# Nanobody variants against an S4-like RNA-binding protein

The target was an S4-like RNA-binding protein from Mycoplasmatota, possibly a single domain of it.

Target sequence: MNNEIFLKDEYITIGQLLKKIGLIDTGGQAKAYLISTKILINDKKPKGRSAKVKIGDIVWVNNKVFVIKKLENQYEK

Starting nanobody (VHH, 115 residues): QLQLVESGGGLVQAGGSMRLSCAASRNIGNYLVGWHRQAPGKQRELVAKIVLSNTTYADSVKGRFTISRDNTKNTVYLQMNSLKVEDTAVYYCAARHGFEKGPYWGQGTQVTVSS

Computed backbone of the complex, before any changes:
């Protein structure tokens, strides 16, 4: 699992991030996952699946760490 | 158990530079590693932190201090330039992996900046 996550936009929601990294399969699973799993965005617990994760943020999911980086030197698809 | 050993501290004149090292007893490539400092009579404060390629600095040191890591040596560095008397403190290295583990701390290294 890659711990560096590259975004085209300035942010992603925590629910979208969990789906992007493969920890949930659908957006509908995000609420239950957030309740059952220890998650921090820059040392703060997200209040819900729509919590924003921005470029430069540090996200902890249990004992794993992810850093959020800007996608550079790529063409949009 | 993870052991952290700081080195590189000492006496330096204001305006000078100094490099601190935090050597870990094992791989810390996925750890959040931070430098903290505590001046006499003050609370310990975060100075800089690094996780993977992400770095963050306290406003008081931004532009003067640089945190970096060499994962092949299990070592994290703090390069301190343009030192001020106010930077005088004991500097501590801390490492943590997720919020399920407490931070591991080194013993500290004294930095003294003289005018």

The target site combined hydrophobic strand residues, including Ile39, Leu40, Trp60, Val65 and Val67, with the polar loop residues Asn3, Lys38, Asn62 and Asn63.

All structures and binding effects here were computed, not measured. Numbering is sequential along each chain and follows no antibody scheme. Each variant made one swap in the baseline, the best binder up to that point, and was compared with it.

## 1. Gly98→Leu

Gly98, in the binder's CDR3, only grazed target Trp60 and Asn62. The leucine variant was a predicted regression from the baseline. It could not be placed reliably on the target, so a poor fit for the branched side chain was only a guess.

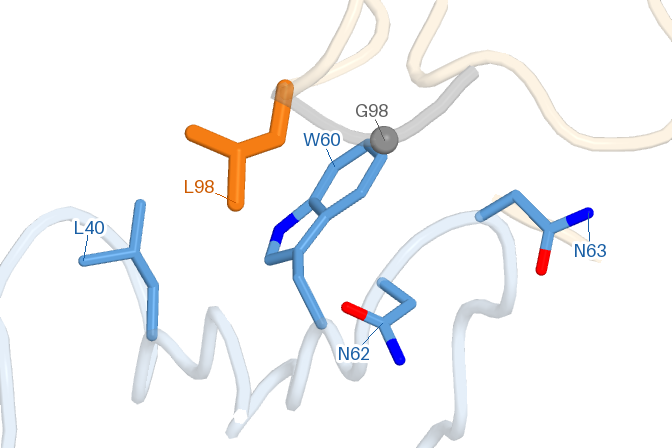
Gly98→Leu with target Leu40, Trp60, Asn62 and Asn63; close-ups show the old side chain gray, the new one orange and target residues blue. Here and below, any dashes link polar atoms that lie close in one sampled model; some don't hold up in repeat predictions, and the text doesn't count them.

## 2. Arg96→Pro

Arg96 in CDR3 formed a salt bridge with target Asp43. Proline was computed to be affinity-reducing. No dependable binding geometry emerged. Besides removing the charge, proline may have forced an unsuitable bend at the base of the loop.

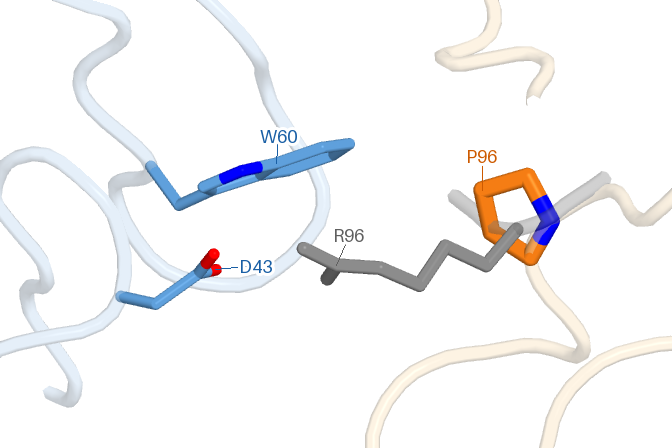
Arg96→Pro, overlaid on the earlier design's pose, with target Asp43 and Trp60.

## 3. Gly98→Pro

Proline next replaced binder Gly98, with its faint contacts to target Trp60 and Asn62. As a result, predicted affinity rose sharply, and this variant became the baseline.

Pro98 rested against target Leu40 and Trp60. Binder Asn30 gained a hydrogen bond to the backbone of target Asn63, and binder Leu52 reached target Phe66. The Arg96 salt bridge disappeared, as did the contact between binder Val51 and target Val67. The compact ring probably covered hydrophobic surface while stiffening a loop that glycine had left flexible.

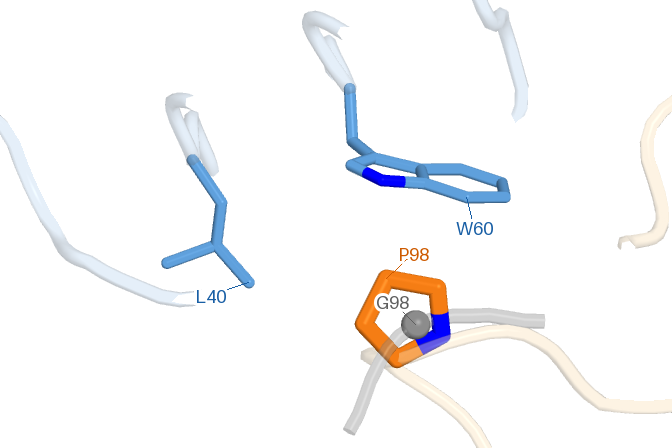
Gly98→Pro, with the old binder overlaid on the new pose, beside target Leu40 and Trp60.

## 4. Phe99→Asn

Phe99 in CDR3 lay against target Lys38, Ile39, Leu40, Trp60 and Asn62. In the prediction, asparagine appeared to compromise binding severely. The pose was uncertain, but a small polar amide seemed a poor substitute for a phenyl ring on this largely nonpolar patch.

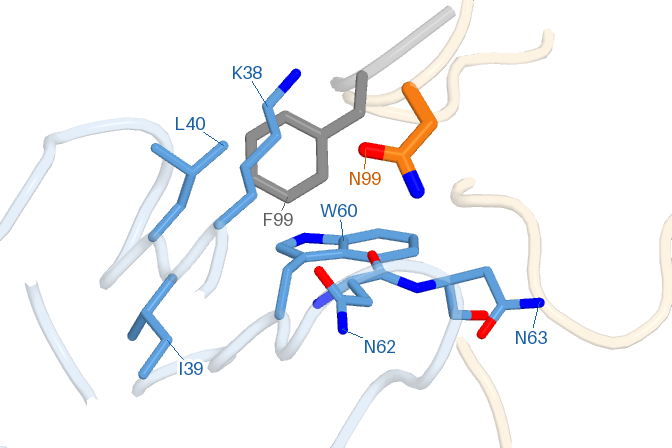
Phe99→Asn with target Lys38, Ile39, Leu40, Trp60, Asn62 and Asn63.

## 5. Leu52→Tyr

Leu52 in CDR2 contacted target Asn3, Val65, Phe66 and Val67. Tyrosine brought essentially no predicted change from the baseline, so leucine stayed.

Tyr52 hydrogen-bonded to target Asn3 and touched Glu4 but left Phe66. Among other shifts, binder Ser53 gained a backbone hydrogen bond with target Glu4, the Arg96 salt bridge returned, and binder Asn30 lost its bond to target Asn63. Gains and losses may have cancelled.

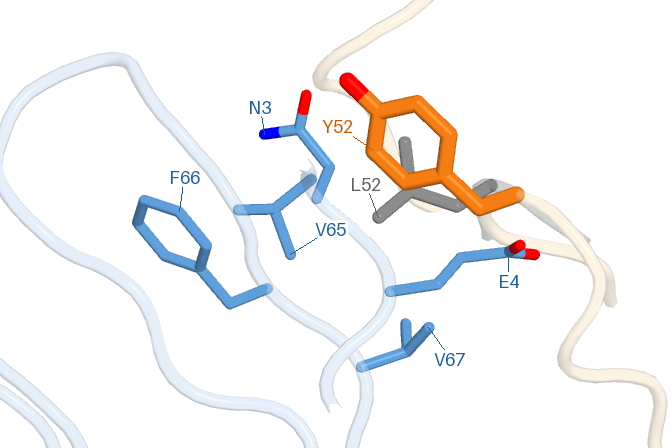
Leu52→Tyr with target Asn3, Glu4, Val65, Phe66 and Val67.

## 6. Phe99→Tyr

This swap added a hydroxyl to binder Phe99, whose ring spanned target Lys38 to Leu40, Trp60 and Asn62. It was predicted to be strongly affinity-reducing. The model settled on no trustworthy arrangement; perhaps the patch had no room for a polar tip.

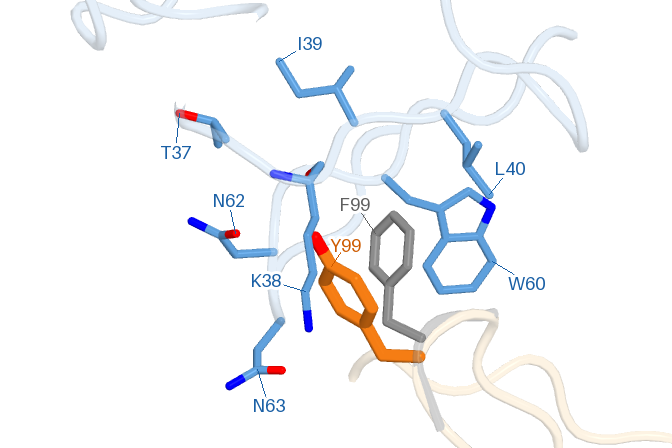
Phe99→Tyr, overlaid on the earlier design's pose, with target residues including Lys38, Ile39, Leu40 and Trp60.

## 7. His97→Ile

His97 in CDR3 leaned on target Trp60 and Asn63. With isoleucine, much of the predicted affinity was lost. The complex was too uncertain to interpret, though a branched aliphatic group plausibly suited this partly polar spot less than histidine's flat, hydrogen-bonding ring.

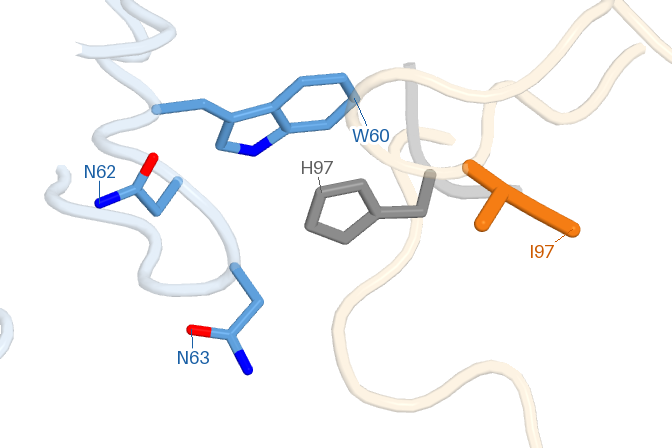
His97→Ile with target Trp60, Asn62 and Asn63.

## 8. Arg96→Trp

In this baseline, binder Arg96 merely brushed target Trp60. According to the model, tryptophan appeared to boost binding, and it was carried forward.

Trp96 settled against target Trp60, while the hydrogen bond from binder Asn30 moved from the backbone of target Asn63 to that of Val65. With the salt bridge already gone, trading arginine for an aromatic contact probably cost little.

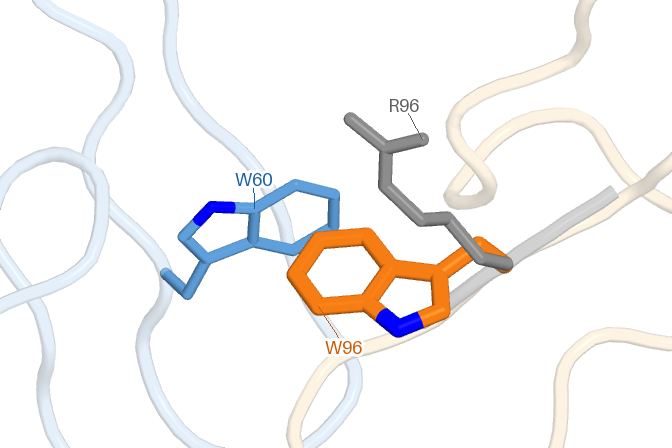
Arg96→Trp with target Trp60.

## 9. Phe99→Tyr alongside Trp96

Tyrosine was tried again in the new baseline, where binder Phe99 still touched target Lys38, Ile39, Leu40, Trp60 and Asn62. The result was a large computed regression.

Tyr99 sat against target Lys38, Asn62 and Asn63 and hydrogen-bonded to Asn62, but lost Ile39, Leu40 and Trp60. Binder Asn30 also let go of target Val65. The hydroxyl seemingly steered the ring toward polar neighbors, where new hydrogen bonds did not repay the lost hydrophobic contact.

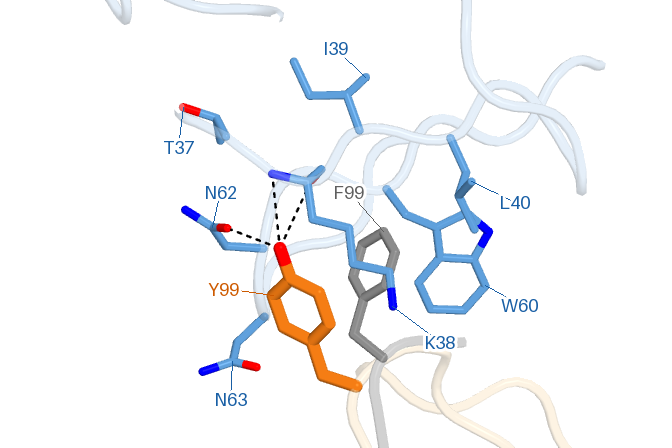
Phe99→Tyr with target Thr37, Lys38, Ile39, Leu40, Trp60, Asn62 and Asn63.

## 10. His97→Asn

Binder His97 now touched target Trp60 and Asn63 and hydrogen-bonded to the Asn62 backbone. Asparagine was modelled as sharply affinity-reducing. Asn97 kept only the Trp60 contact, and binder Asn30 lost its hold on target Val65. Polarity alone was apparently insufficient without histidine's reach and shape.

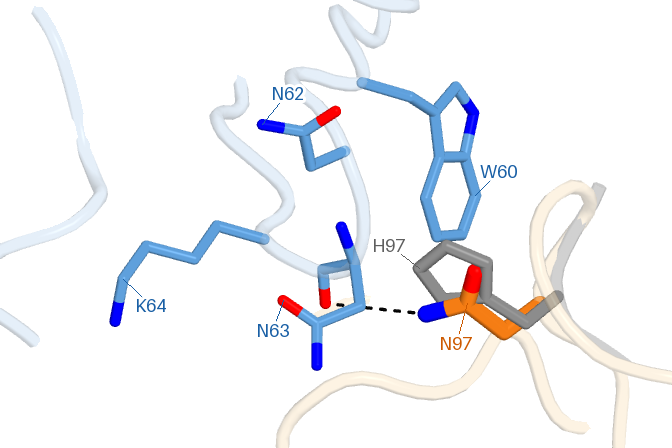
His97→Asn with target Trp60, Asn62, Asn63 and Lys64.

## 11. Gly29→Glu

Gly29 in CDR1 had only marginal contact with target Val65. With glutamate, predicted affinity was gained, and the variant became the baseline.

Glu29 remained just as peripheral, so its own contacts did not explain the gain. Its neighbor Asn30 added a hydrogen bond to target Asn3, suggesting an indirect effect on loop shape.

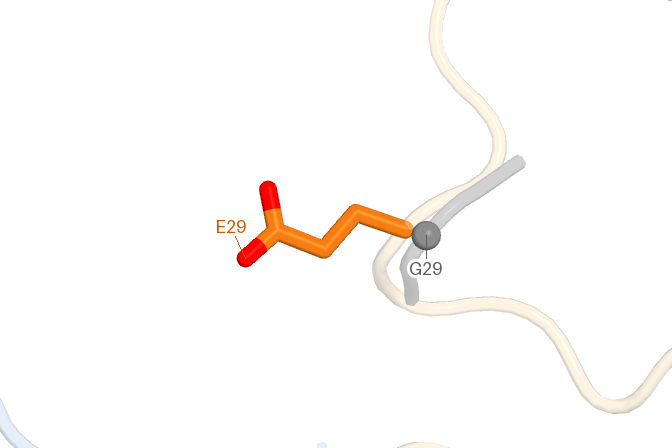
Gly29→Glu, with no target residue near enough to draw.

## 12. Phe99→Val

Valine replaced the binder ring that covered target Lys38, Ile39, Leu40, Trp60 and Asn62. By computation, the swap appeared to weaken binding greatly.

Val99 only skimmed target Lys38, Asn62 and Asn63. Binder Leu32 picked up target Trp60, but binder Asn30 lost its hydrogen bonds to target Asn3 and Val65. Valine was probably too short to span the patch.

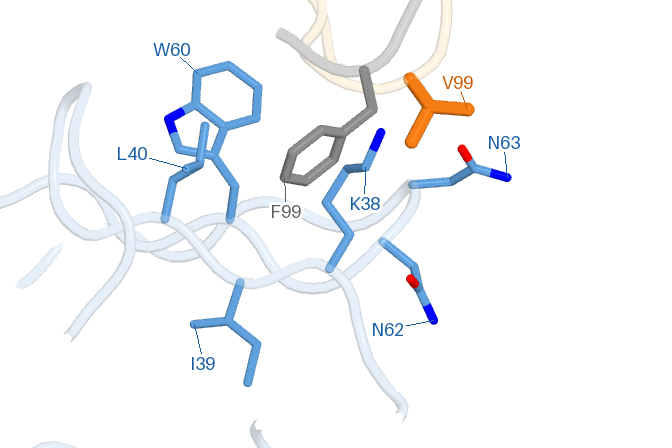
Phe99→Val with target Lys38, Ile39, Leu40, Trp60, Asn62 and Asn63.

## 13. Phe99→Leu

Leucine, a longer aliphatic residue, replaced binder Phe99 on the same target patch. Predicted binding fell far below the baseline.

Leu99 contacted target Lys38, Asn62 and Asn63 but missed Ile39, Leu40 and Trp60. Binder Asn30 again lost its hydrogen bonds, and new contacts from binder Leu32, Val51 and Asn54 did not compensate. The patch seemed to need a flat ring as well as hydrophobicity.

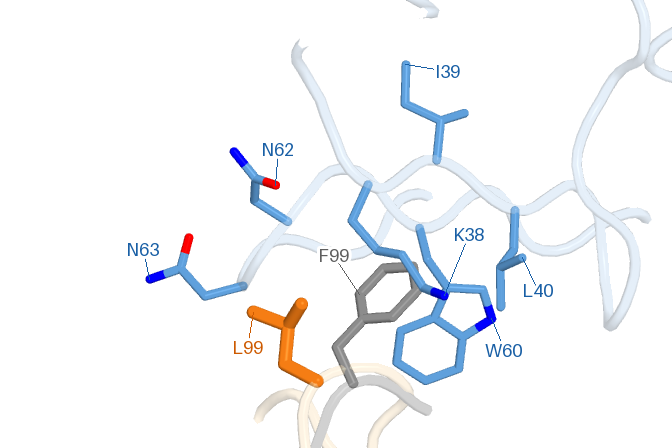
Phe99→Leu with target Lys38, Ile39, Leu40, Trp60, Asn62 and Asn63.

## 14. Leu52→Asp

Binder Leu52 lay across target Asn3 and the Val65–Val67 strand. Aspartate was computed to be heavily affinity-reducing. Of those contacts, Asp52 retained only Val67, and its negative charge sat near target Glu4. Repulsion and lost nonpolar contact likely both contributed, consistent with the tolerance for uncharged tyrosine.

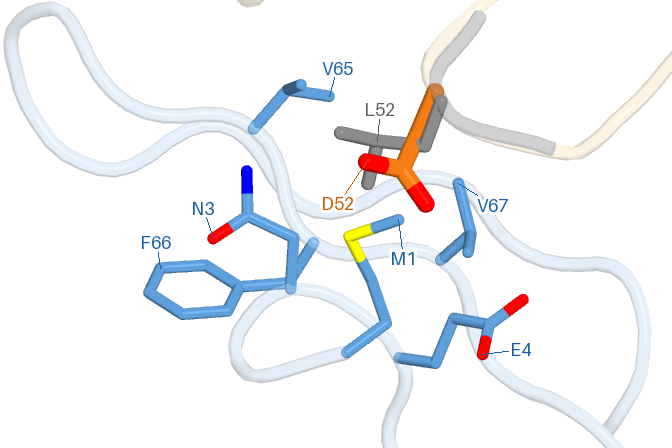
Leu52→Asp with target Met1, Asn3, Glu4, Val65, Phe66 and Val67.

## 15. His97→Trp

Binder His97 contacted target Trp60 and Asn63 and by now hydrogen-bonded to the backbones of both Asn62 and Asn63. The swap to tryptophan cost a great deal of predicted affinity.

Trp97 spread over target Trp60, Asn63, Lys64 and Val65 but made neither hydrogen bond. Binder Asn30 lost its own bonds and its contact with target Lys64. The larger ring may have crowded Asn30 out.

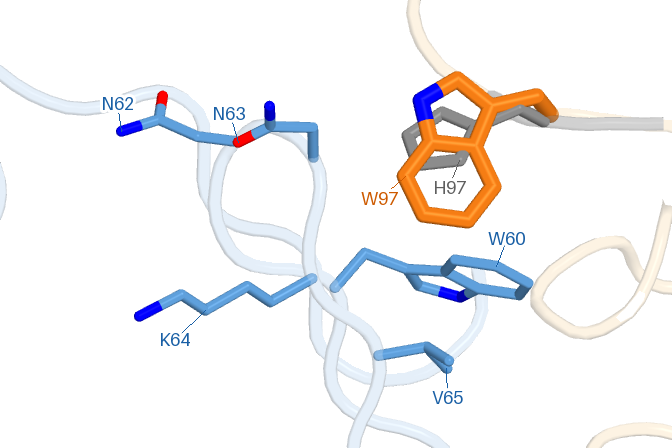
His97→Trp with target Trp60, Asn62, Asn63, Lys64 and Val65.

## 16. Asn30→Leu

Asn30 in CDR1 nestled against target Asn63, Lys64 and Val65, hydrogen-bonding to Asn3 and the Val65 backbone. In the model, leucine appeared to compromise binding badly.

Leu30 touched only target Val65, and binder His97 lost its bond to the target Asn63 backbone. Leucine is close to asparagine in size, which pointed to the missing amide as the cause.

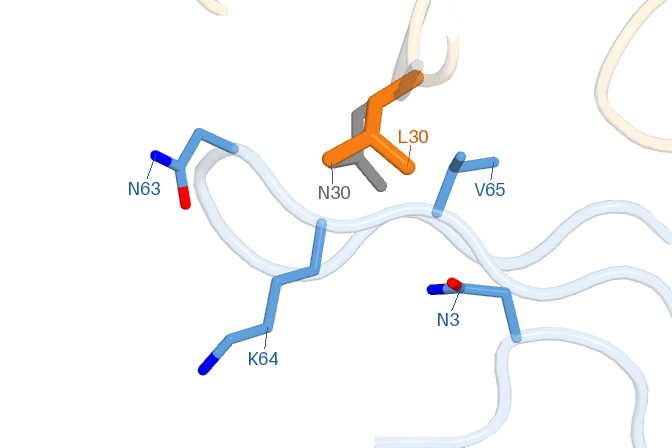
Asn30→Leu with target Asn3, Asn63, Lys64 and Val65.

## 17. Asn30→Ser

Serine put a hydroxyl in place of the binder amide that bridged target Asn3 and Val65. This was a steep predicted regression from the baseline. Ser30 scarcely reached target Trp60, Asn63 and Val65, and binder His97 again lost its bond to target Asn63. Although polar, serine was probably too short to make the bridge.

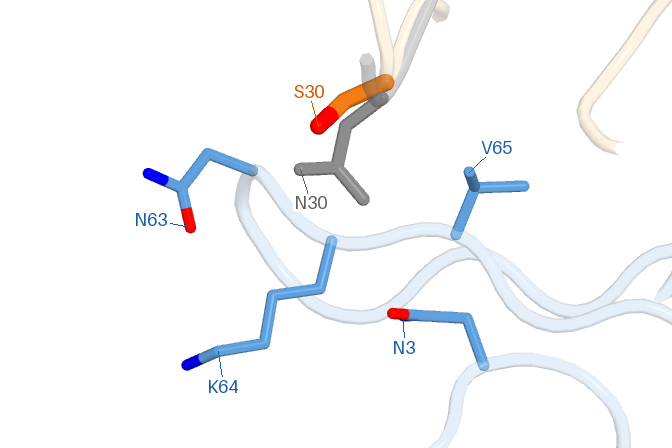
Asn30→Ser with target Asn3, Asn63, Lys64 and Val65.

## 18. Asn54→Leu

Asn54 in CDR2 touched target Val67. Leucine was predicted to be roughly affinity-neutral and was not kept. Leu54 made the same contact, suggesting that this spot gained little from extra hydrophobicity.

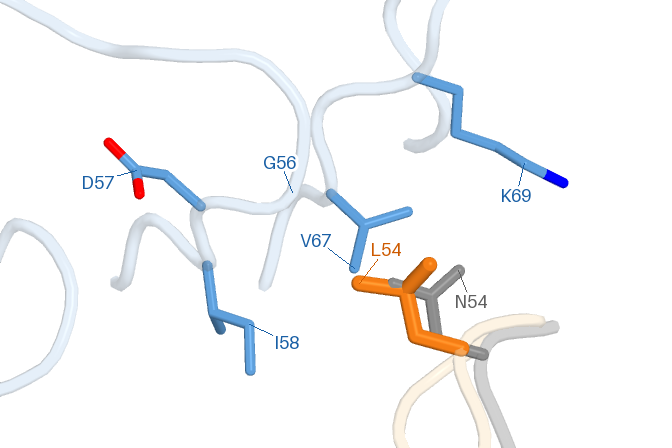
Asn54→Leu with target Gly56, Asp57, Ile58, Val67 and Lys69.

## 19. Pro98→Tyr

Binder Pro98 sat against target Leu40 and Trp60. With tyrosine, modelled affinity dropped steeply. No reliable complex was available to inspect. Taken with the leucine variant, the result suggested that proline's compactness and backbone constraint mattered more than side-chain area.

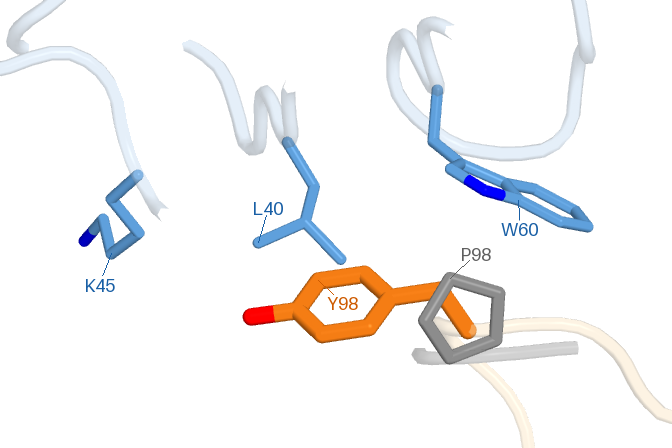
Pro98→Tyr with target Leu40, Lys45 and Trp60.

## The best design

The top variant carried Gly98→Pro, Arg96→Trp and Gly29→Glu. Its interface was modelled with confidence, and its predicted binding was far better than that of the starting nanobody.

Final sequence: QLQLVESGGGLVQAGGSMRLSCAASRNIENYLVGWHRQAPGKQRELVAKIVLSNTTYADSVKGRFTISRDNTKNTVYLQMNSLKVEDTAVYYCAAWHPFEKGPYWGQGTQVTVSS

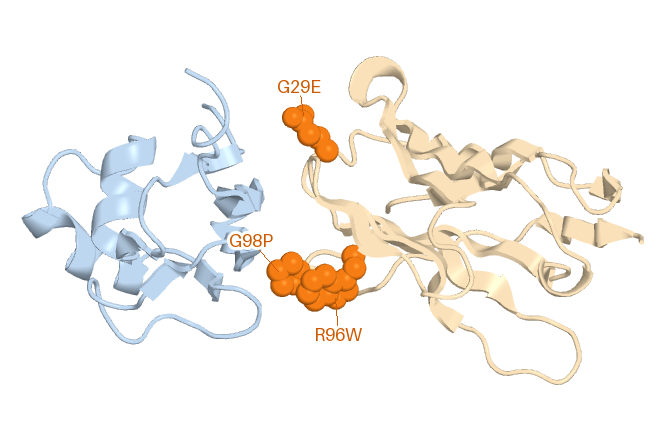
The whole final complex, with the target pale blue, the binder pale orange and side chains that differ from the start as orange spheres.

## What this target wants from a binder

The predictions favored a CDR3 gathered around target Trp60: tryptophan at binder position 96 for aromatic contact, histidine at 97 to bond with the target's Asn62–Asn63 backbone, compact proline at 98 against target Leu40, and phenylalanine at 99 across the hydrophobic patch.

In CDR1, they favored the Asn30 amide, linking target Asn3 and the Val65 backbone, with glutamate preferred to glycine at 29, perhaps indirectly. In CDR2, position 52 suited a sizeable uncharged residue, leucine or tyrosine, while 54 accepted asparagine or leucine. Binder Val51 contacted target Ile58 and Val65, and binder Ser53 hydrogen-bonded to target Glu4 and Lys69, though neither was varied.

The predictions disfavored a negative charge at binder position 52, proline at 96, bulky residues at 98, and every replacement tried at 30, 97 and 99, even one as modest as a hydroxyl added to Phe99.